Student: The target is a polymerase nucleotidyl transferase domain-containing protein from the Bacteroidota/Chlorobiota group, with this sequence: MSVGNHVLLKELNQLLKARFPNEVVDVVLFGSQVSGHAQKGSDYDILIILKHKADWKIEREISDLCYEIELKFDIITDIHIIGETELPTLRGKQPIFVNAIANGLHG

The starting design is a 71-residue minibinder: NKYEKSLKKLKKELNKLYQEFKNYPFFEKRYKRLLKRLKRKDLNEDQIERLRKRVKKLRRYGEREKKEEQQ

Structure prediction before any mutation:
Amino acid sequence: MSVGNHVLLKELNQLLKARFPNEVVDVVLFGSQVSGHAQKGSDYDILIILKHKADWKIEREISDLCYEIELKFDIITDIHIIGETELPTLRGKQPIFVNAIANGLHG
Amino acid sequence: NKYEKSLKKLKKELNKLYQEFKNYPFFEKRYKRLLKRLKRKDLNEDQIERLRKRVKKLRRYGEREKKEEQQ
Repeated sequence: MSVGNHVLLKELNQLLKARFPNEVVDVVLFGSQVSGHAQKGSDYDILIILKHKADWKIEREISDLCYEIELKFDIITDIHIIGETELPTLRGKQPIFVNAIANGLHG
Repeated sequence: NKYEKSLKKLKKELNKLYQEFKNYPFFEKRYKRLLKRLKRKDLNEDQIERLRKRVKKLRRYGEREKKEEQQ
């Protein structure tokens, strides 16, 4: 795990919580960048957990904040958004979310 | 310059996206930021590939906005 990953997560978490102070629950980096086998140019898989299911208006704002991070760190992000209220549902029990929460790097 | 053709192609696609999607929220800002990056000198192969991915993502963003508008 590189020092850059913690800085990236800290800055993204700060941006998200500044815009959505009572809605952002967690920001998790997962996938190849955390497992230690990232190939050169691998995307940064990011899970953003909100209190409630996001609508498109919220999703577009989150993607804009993530775009700022992409440009600052010269990376490509792959963003996944889920509400805390969705975690006990079939969607929240999908392996991508369960594994990200269990094994990812939390901001 | 050995990347000149790739950059010209990306700038052309980006301009096409702008004409198609310019009126959606955040699109002009993302377009301008990306165009500025495509005009930088000293771009290497990895940077150009990341810019290509960003252009592709910008198309997906525009298409998503268009889909949401139709609902």

Where do they meet?

Tutor: The binder's second and third helices and a loop face a helical stretch of the target, from Trp56 to Leu71, that is rich in acidic side chains. The site continues through target Asp74 and Ile75 to strand residues Ile76 and Thr77, and takes in loop residues Lys40 and Asp43. All structures and effects of changes here are computed predictions, not measurements. Each candidate is built on, and compared with, the best design so far, the incumbent.

Student: What does R37K do? Binder Arg37, in the second helix, rests against target Leu71 and hydrogen-bonds to its backbone.

Tutor: It is predicted to diminish binding sharply. The candidate cannot be placed reliably on the target, so Lys37's contacts are unknown. The charge is preserved, which leaves the cause unclear.

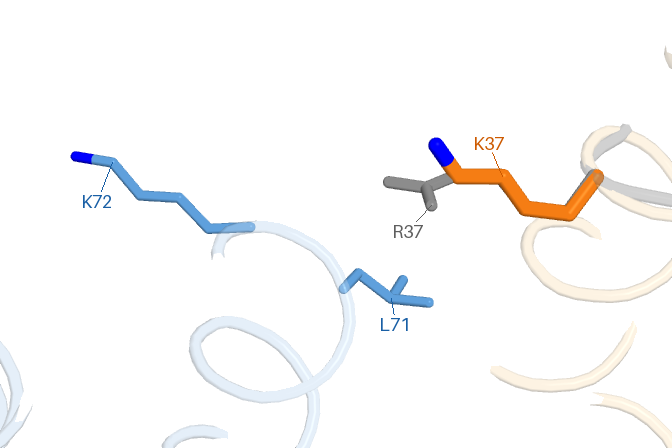
R37K overlaid on the incumbent's pose near target Leu71 and Lys72, with the old side chain gray, the new one orange and target residues blue. The close-ups each come from a single predicted structure, whose polar contacts are dashed; the text goes by what most predictions agree on, which may be fewer bonds.

Student: And F26H/K57S? The binder's loop residue Phe26 touches target Arg60, Glu61 and Asp64, while its third-helix Lys57 pairs with target Glu70 and hydrogen-bonds to the Thr77 backbone.

Tutor: Predicted binding is reduced. His26 contacts target Arg60 and hydrogen-bonds to Asp64, while Ser57 makes no lasting contact. Serine may be too short to replace lysine, but this pair alone cannot assign blame.

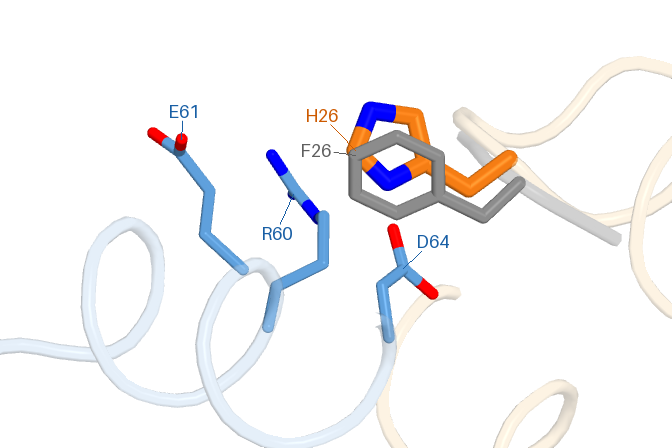
F26H beside target Arg60, Glu61 and Asp64.

Student: What about F26L, putting leucine where the ring meets target Arg60, Glu61 and Asp64?

Tutor: That is computed to be strongly unfavorable, and no dependable bound arrangement emerges. Perhaps a branched side chain fits this surface less well than a flat ring.

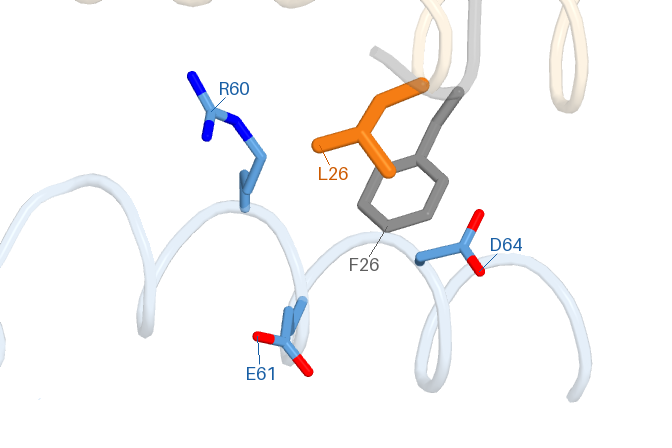
F26L overlaid on the incumbent's pose, with target Arg60, Glu61 and Asp64.

Student: And F26H alone, against those same target residues?

Tutor: It is predicted to boost binding and becomes the incumbent. His26 lies against target Arg60 and Asp64 and adds a hydrogen bond to Asp64, although the Glu61 contact goes and binder Lys29 loses its salt bridge to target Asp64. A flat ring that can donate a hydrogen bond plausibly suits this polar patch. This also points to K57S as the liability in the earlier pair.

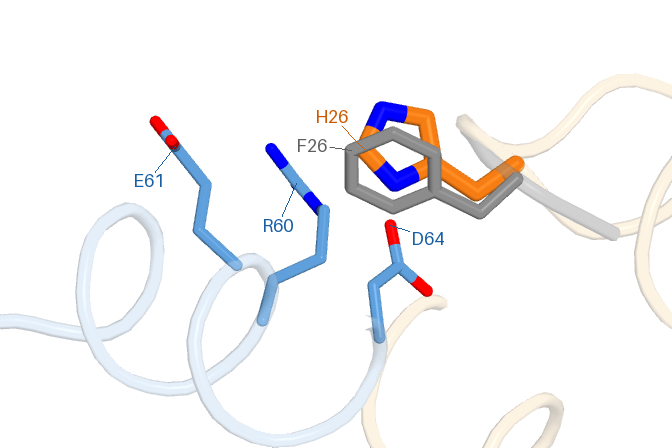
F26H with target Arg60, Glu61 and Asp64.

Student: How about K66R? Binder Lys66, in the third helix, has no persistent target contact.

Tutor: Predicted binding is essentially unchanged, and the incumbent stays. Arg66 finds no partner either, which probably explains the indifference.

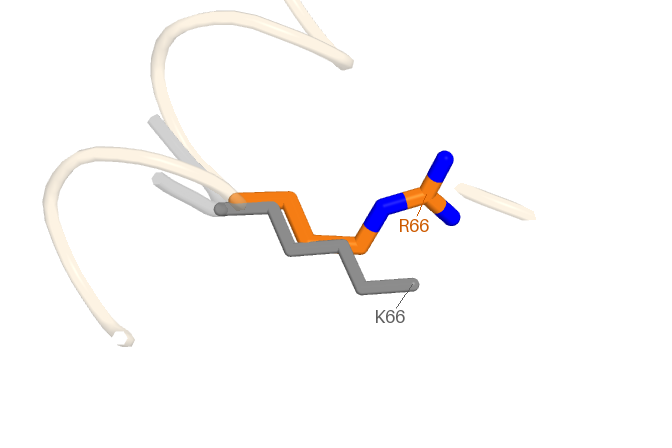
K66R, with no target residue near enough to draw.

Student: What does R37K do now, when binder Arg37 simply leans on target Leu71?

Tutor: It is predicted to be damaging, though less severely than before. Lys37 only grazes target Leu71. Whether that weaker contact is the cause is uncertain.

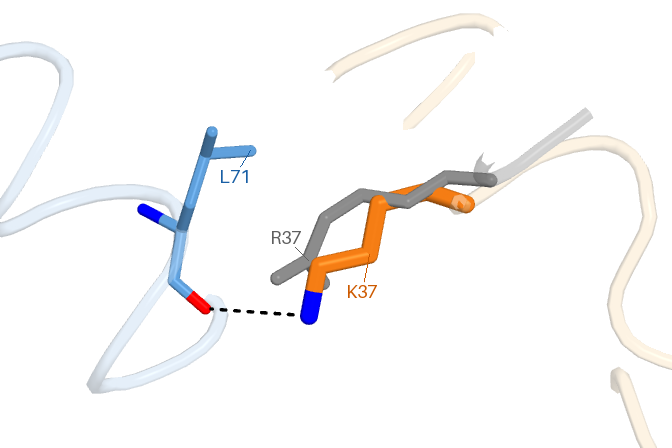
R37K next to target Leu71.

Student: Suppose R37D reverses the charge beside target Leu71?

Tutor: That is predicted to be tolerated, with no clear gain, so Arg37 stays. Asp37 has no stable target contact, and binder Arg30 loses some contacts with target Arg60, Ser63 and Asp64. The contacts do not explain why aspartate is accepted when lysine is not.

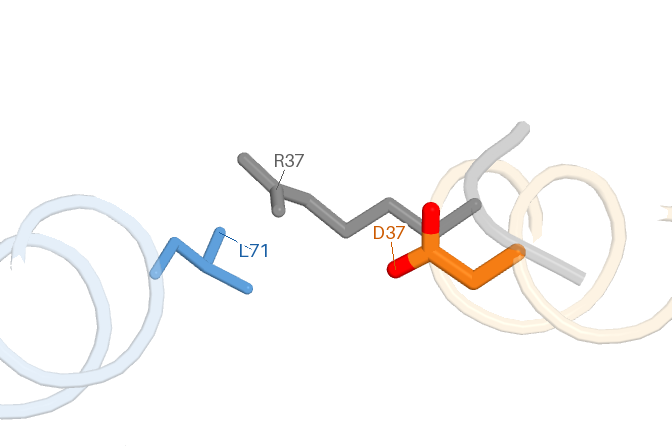
R37D next to target Leu71.

Student: What about R50L? Binder Arg50, in the third helix, touches target Ile76 and holds Asp74 through a salt bridge and a hydrogen bond to its backbone.

Tutor: Predicted binding is improved, and R50L joins F26H in the incumbent. Leu50 nestles against target Asp74, Ile75 and Ile76, and a nonpolar side chain plausibly suits those isoleucines. The surrounding shifts may help too: binder Arg37 gains a salt bridge to target Asp74 as binder Arg54 loses one, and binder Lys53 gains a hydrogen bond to the backbone of target Gly41.

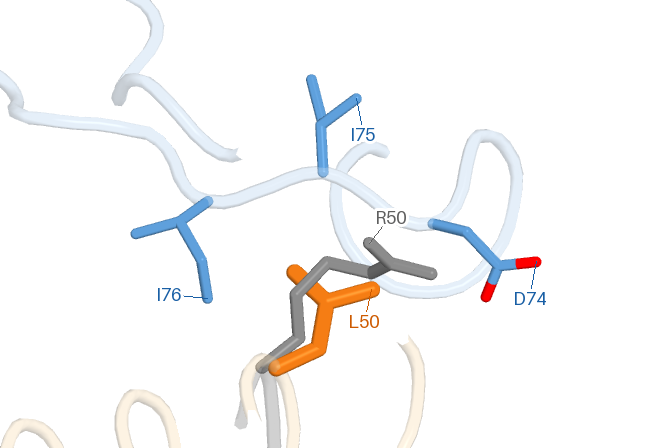
R50L with target Asp74, Ile75 and Ile76.

Student: And D46K/E68Y, at opposite ends of the third helix? Binder Asp46 forms a salt bridge with target Lys40, and binder Glu68 touches target Trp56.

Tutor: Together they are predicted to diminish binding greatly. Lys46 has no lasting contact, while Tyr68 lies against the target's Trp56 and Lys57. Repulsion from target Lys40 is a reasonable suspect, but neither change is isolated.

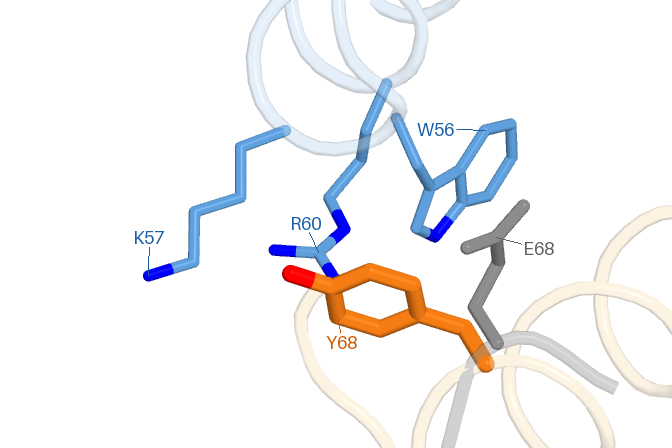
E68Y near target Trp56, Lys57 and Arg60.

Student: What if E68W alone replaces that glutamate beside target Trp56?

Tutor: It is computed to be unfavorable. Trp68 touches target Trp56 and Arg60, and binder Glu69 and Gln71 gain contacts nearby. However, binder Arg30 trades several contacts with target Ser63, Asp64 and Tyr67 for a hydrogen bond to the Ser63 backbone. The bulky ring may shift the binder at the expense of the interface's center.

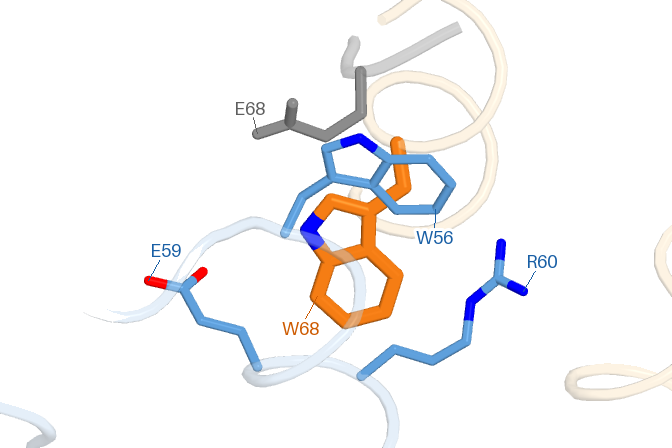
E68W near target Trp56, Glu59 and Arg60.

Student: How does L50K fare, given that binder Leu50 touches target Asp74, Ile75 and Ile76?

Tutor: Predicted binding is reduced. Lys50 makes much the same contacts as the original arginine, including the salt bridge to target Asp74, which again pairs with binder Arg54 instead of Arg37. Both positive residues trail leucine, suggesting that nonpolar packing is worth more here than a salt bridge.

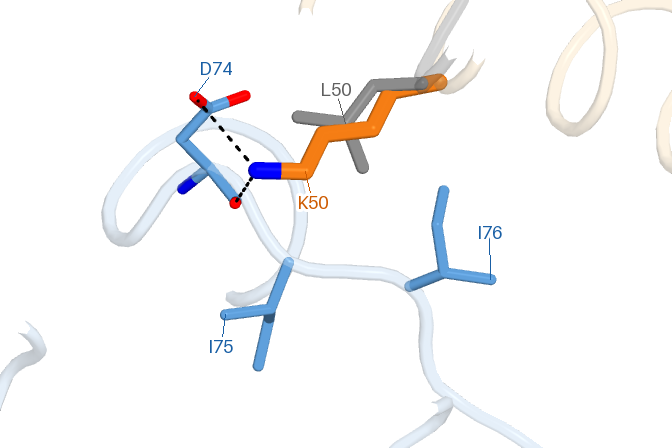
L50K with target Asp74, Ile75 and Ile76.

Student: What about R30G? Binder Arg30, in the second helix, forms a salt bridge with target Asp64 and hydrogen bonds with Ser63, Tyr67 and the Arg60 backbone.

Tutor: It is predicted to be severely damaging, leaving no trustworthy placement on the target. Glycine removes a side chain that ties several target residues together and may also loosen the helix; either could contribute.

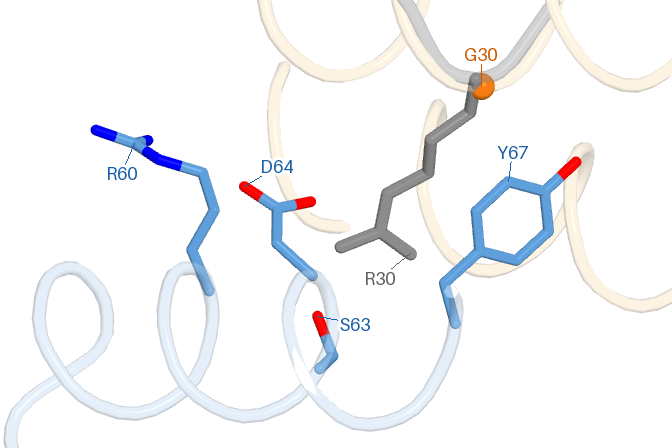
R30G overlaid on the incumbent's pose, with target Arg60, Ser63, Asp64 and Tyr67.

Student: And Y61F? Binder Tyr61, in the third helix, sits against target Trp56 and Arg60.

Tutor: Predicted binding is about the same, so Tyr61 stays. Phe61 keeps both contacts, and binder Glu65 adds packing against target Arg60. The hydroxyl therefore seems dispensable.

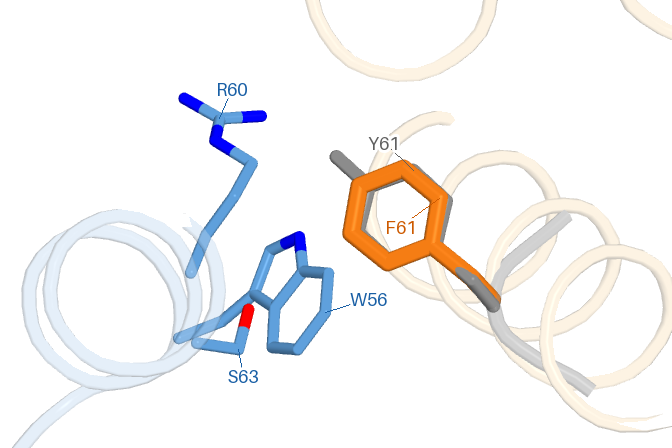
Y61F beside target Trp56, Arg60 and Ser63.

Student: What happens with K57N, where binder Lys57 links target Glu70 and the Thr77 backbone?

Tutor: The change is computed to be highly unfavorable. Asn57 makes neither link and merely brushes target Ile76. Binder His26 also loses its hydrogen bond to target Asp64, and binder Arg30's contacts shift. Together with the serine candidate, this suggests the position needs reach and positive charge.

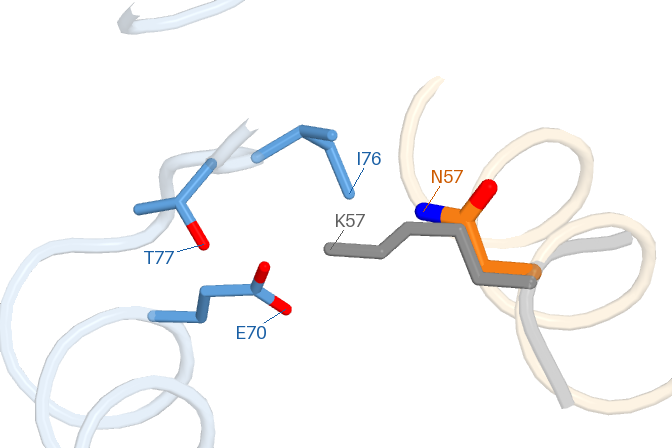
K57N with target Glu70, Ile76 and Thr77.

Student: How about R33F/K53L? Binder Arg33, in the second helix, pairs with target Glu68 and touches Tyr67 and Leu71. Binder Lys53, in the third, pairs with target Asp43, bonds to the Gly41 backbone and touches Ile76.

Tutor: This candidate is predicted to diminish binding. Phe33 retains only target Leu71, Leu53 retains only target Ile76, and binder Arg30 loses contacts too. Giving up the salt bridges probably hurts, though the two changes cannot be separated.

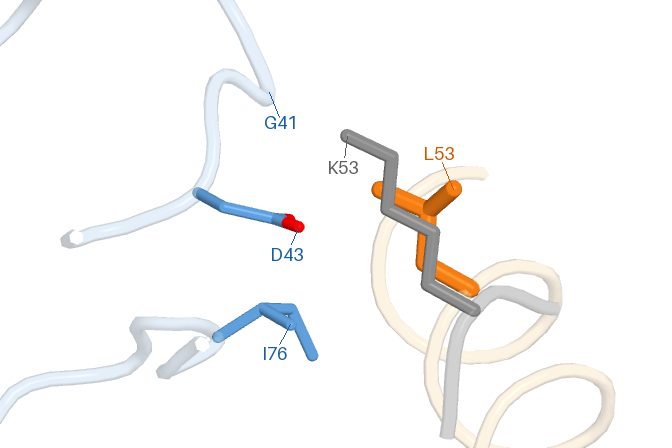
K53L near target Gly41, Asp43 and Ile76.

Student: And K53R/R54Y? Binder Lys53 has those same partners, while its neighbor Arg54 pairs with target Glu70, touches Leu71 and Ile76, and hydrogen-bonds to the Glu70 and Ile75 backbones.

Tutor: The pair is predicted to be advantageous, and both changes enter the incumbent. Arg53 preserves lysine's contacts. Tyr54 gives up the salt bridge but keeps the backbone hydrogen bonds and extends its packing to target Ile75, which binder Leu50 releases. Binder Lys57 also settles against target Ile76. Tyrosine may suit this partly nonpolar patch with its exposed backbone, but the credit belongs to the pair.

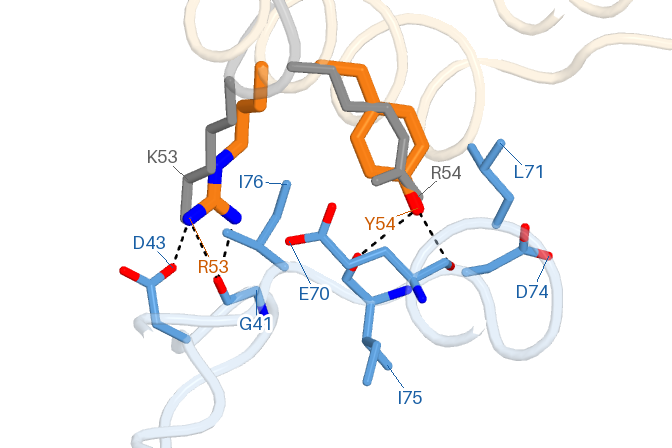
K53R/R54Y among target Gly41, Asp43, Glu70, Leu71, Asp74, Ile75 and Ile76.

Student: What does R30I/Y61P do? Binder Arg30 still engages target Arg60, Ser63, Asp64 and Tyr67, and binder Tyr61 rests on target Trp56 and Arg60.

Tutor: Predicted binding is greatly reduced, and the modelled complex is too uncertain to read contacts from. Isoleucine cannot reproduce arginine's polar network, and proline tends to break helices, so either or both could be responsible.

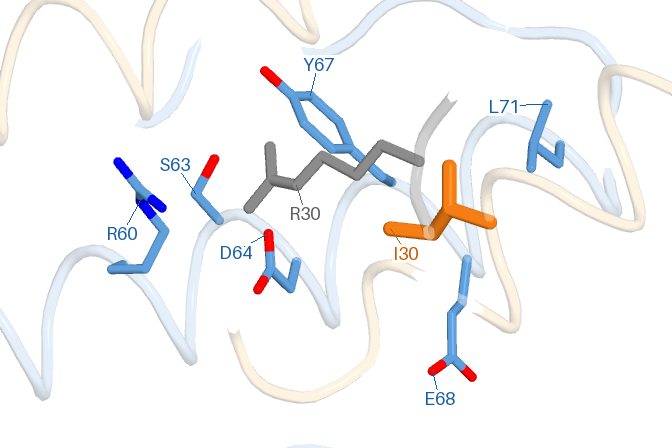
R30I overlaid on the incumbent's pose, with target Arg60, Ser63, Asp64, Tyr67, Glu68 and Leu71.

Student: Which design comes out best overall?

Tutor: The one carrying F26H/R50L/K53R/R54Y, with a confidently modelled interface and predicted binding far better than at the start: NKYEKSLKKLKKELNKLYQEFKNYPHFEKRYKRLLKRLKRKDLNEDQIELLRRYVKKLRRYGEREKKEEQQ

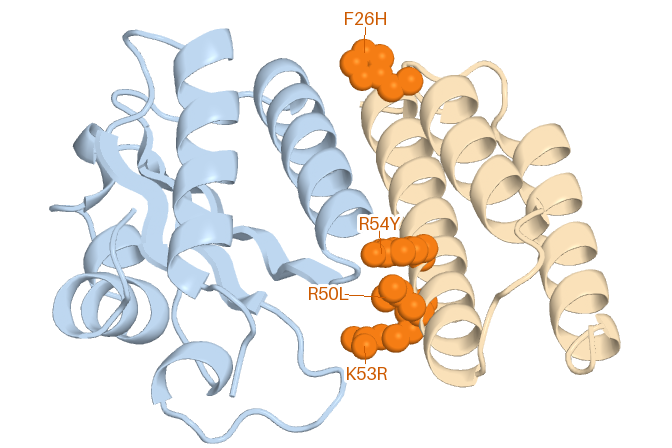
The final complex, with the target pale blue, the binder pale orange and the side chains changed by F26H/R50L/K53R/R54Y as orange spheres.

Student: So what does this target want from a binder?

Tutor: The predictions favor long, positive side chains facing its acidic residues, especially binder Arg30 at target Asp64 and binder Lys57 at target Glu70. Positive residues at binder positions 33 and 53 also look useful, though that evidence comes from paired changes.

Around target Ile76, they favor nonpolar packing from binder Leu50, and Tyr54 in combination with Arg53. At binder position 26, a ring able to hydrogen-bond to target Asp64 does best, while position 61 accepts tyrosine or phenylalanine against target Trp56 and Arg60.

In the binder, the predictions argue against shortening Arg30 or Lys57, and against leucine at 26, lysine at 37 or 50, and tryptophan at 68. Reversing Asp46's charge and putting proline at 61 are suspect, though neither is isolated. An added contact or salt bridge is no guarantee of a predicted gain, so each should be weighed against what it displaces elsewhere.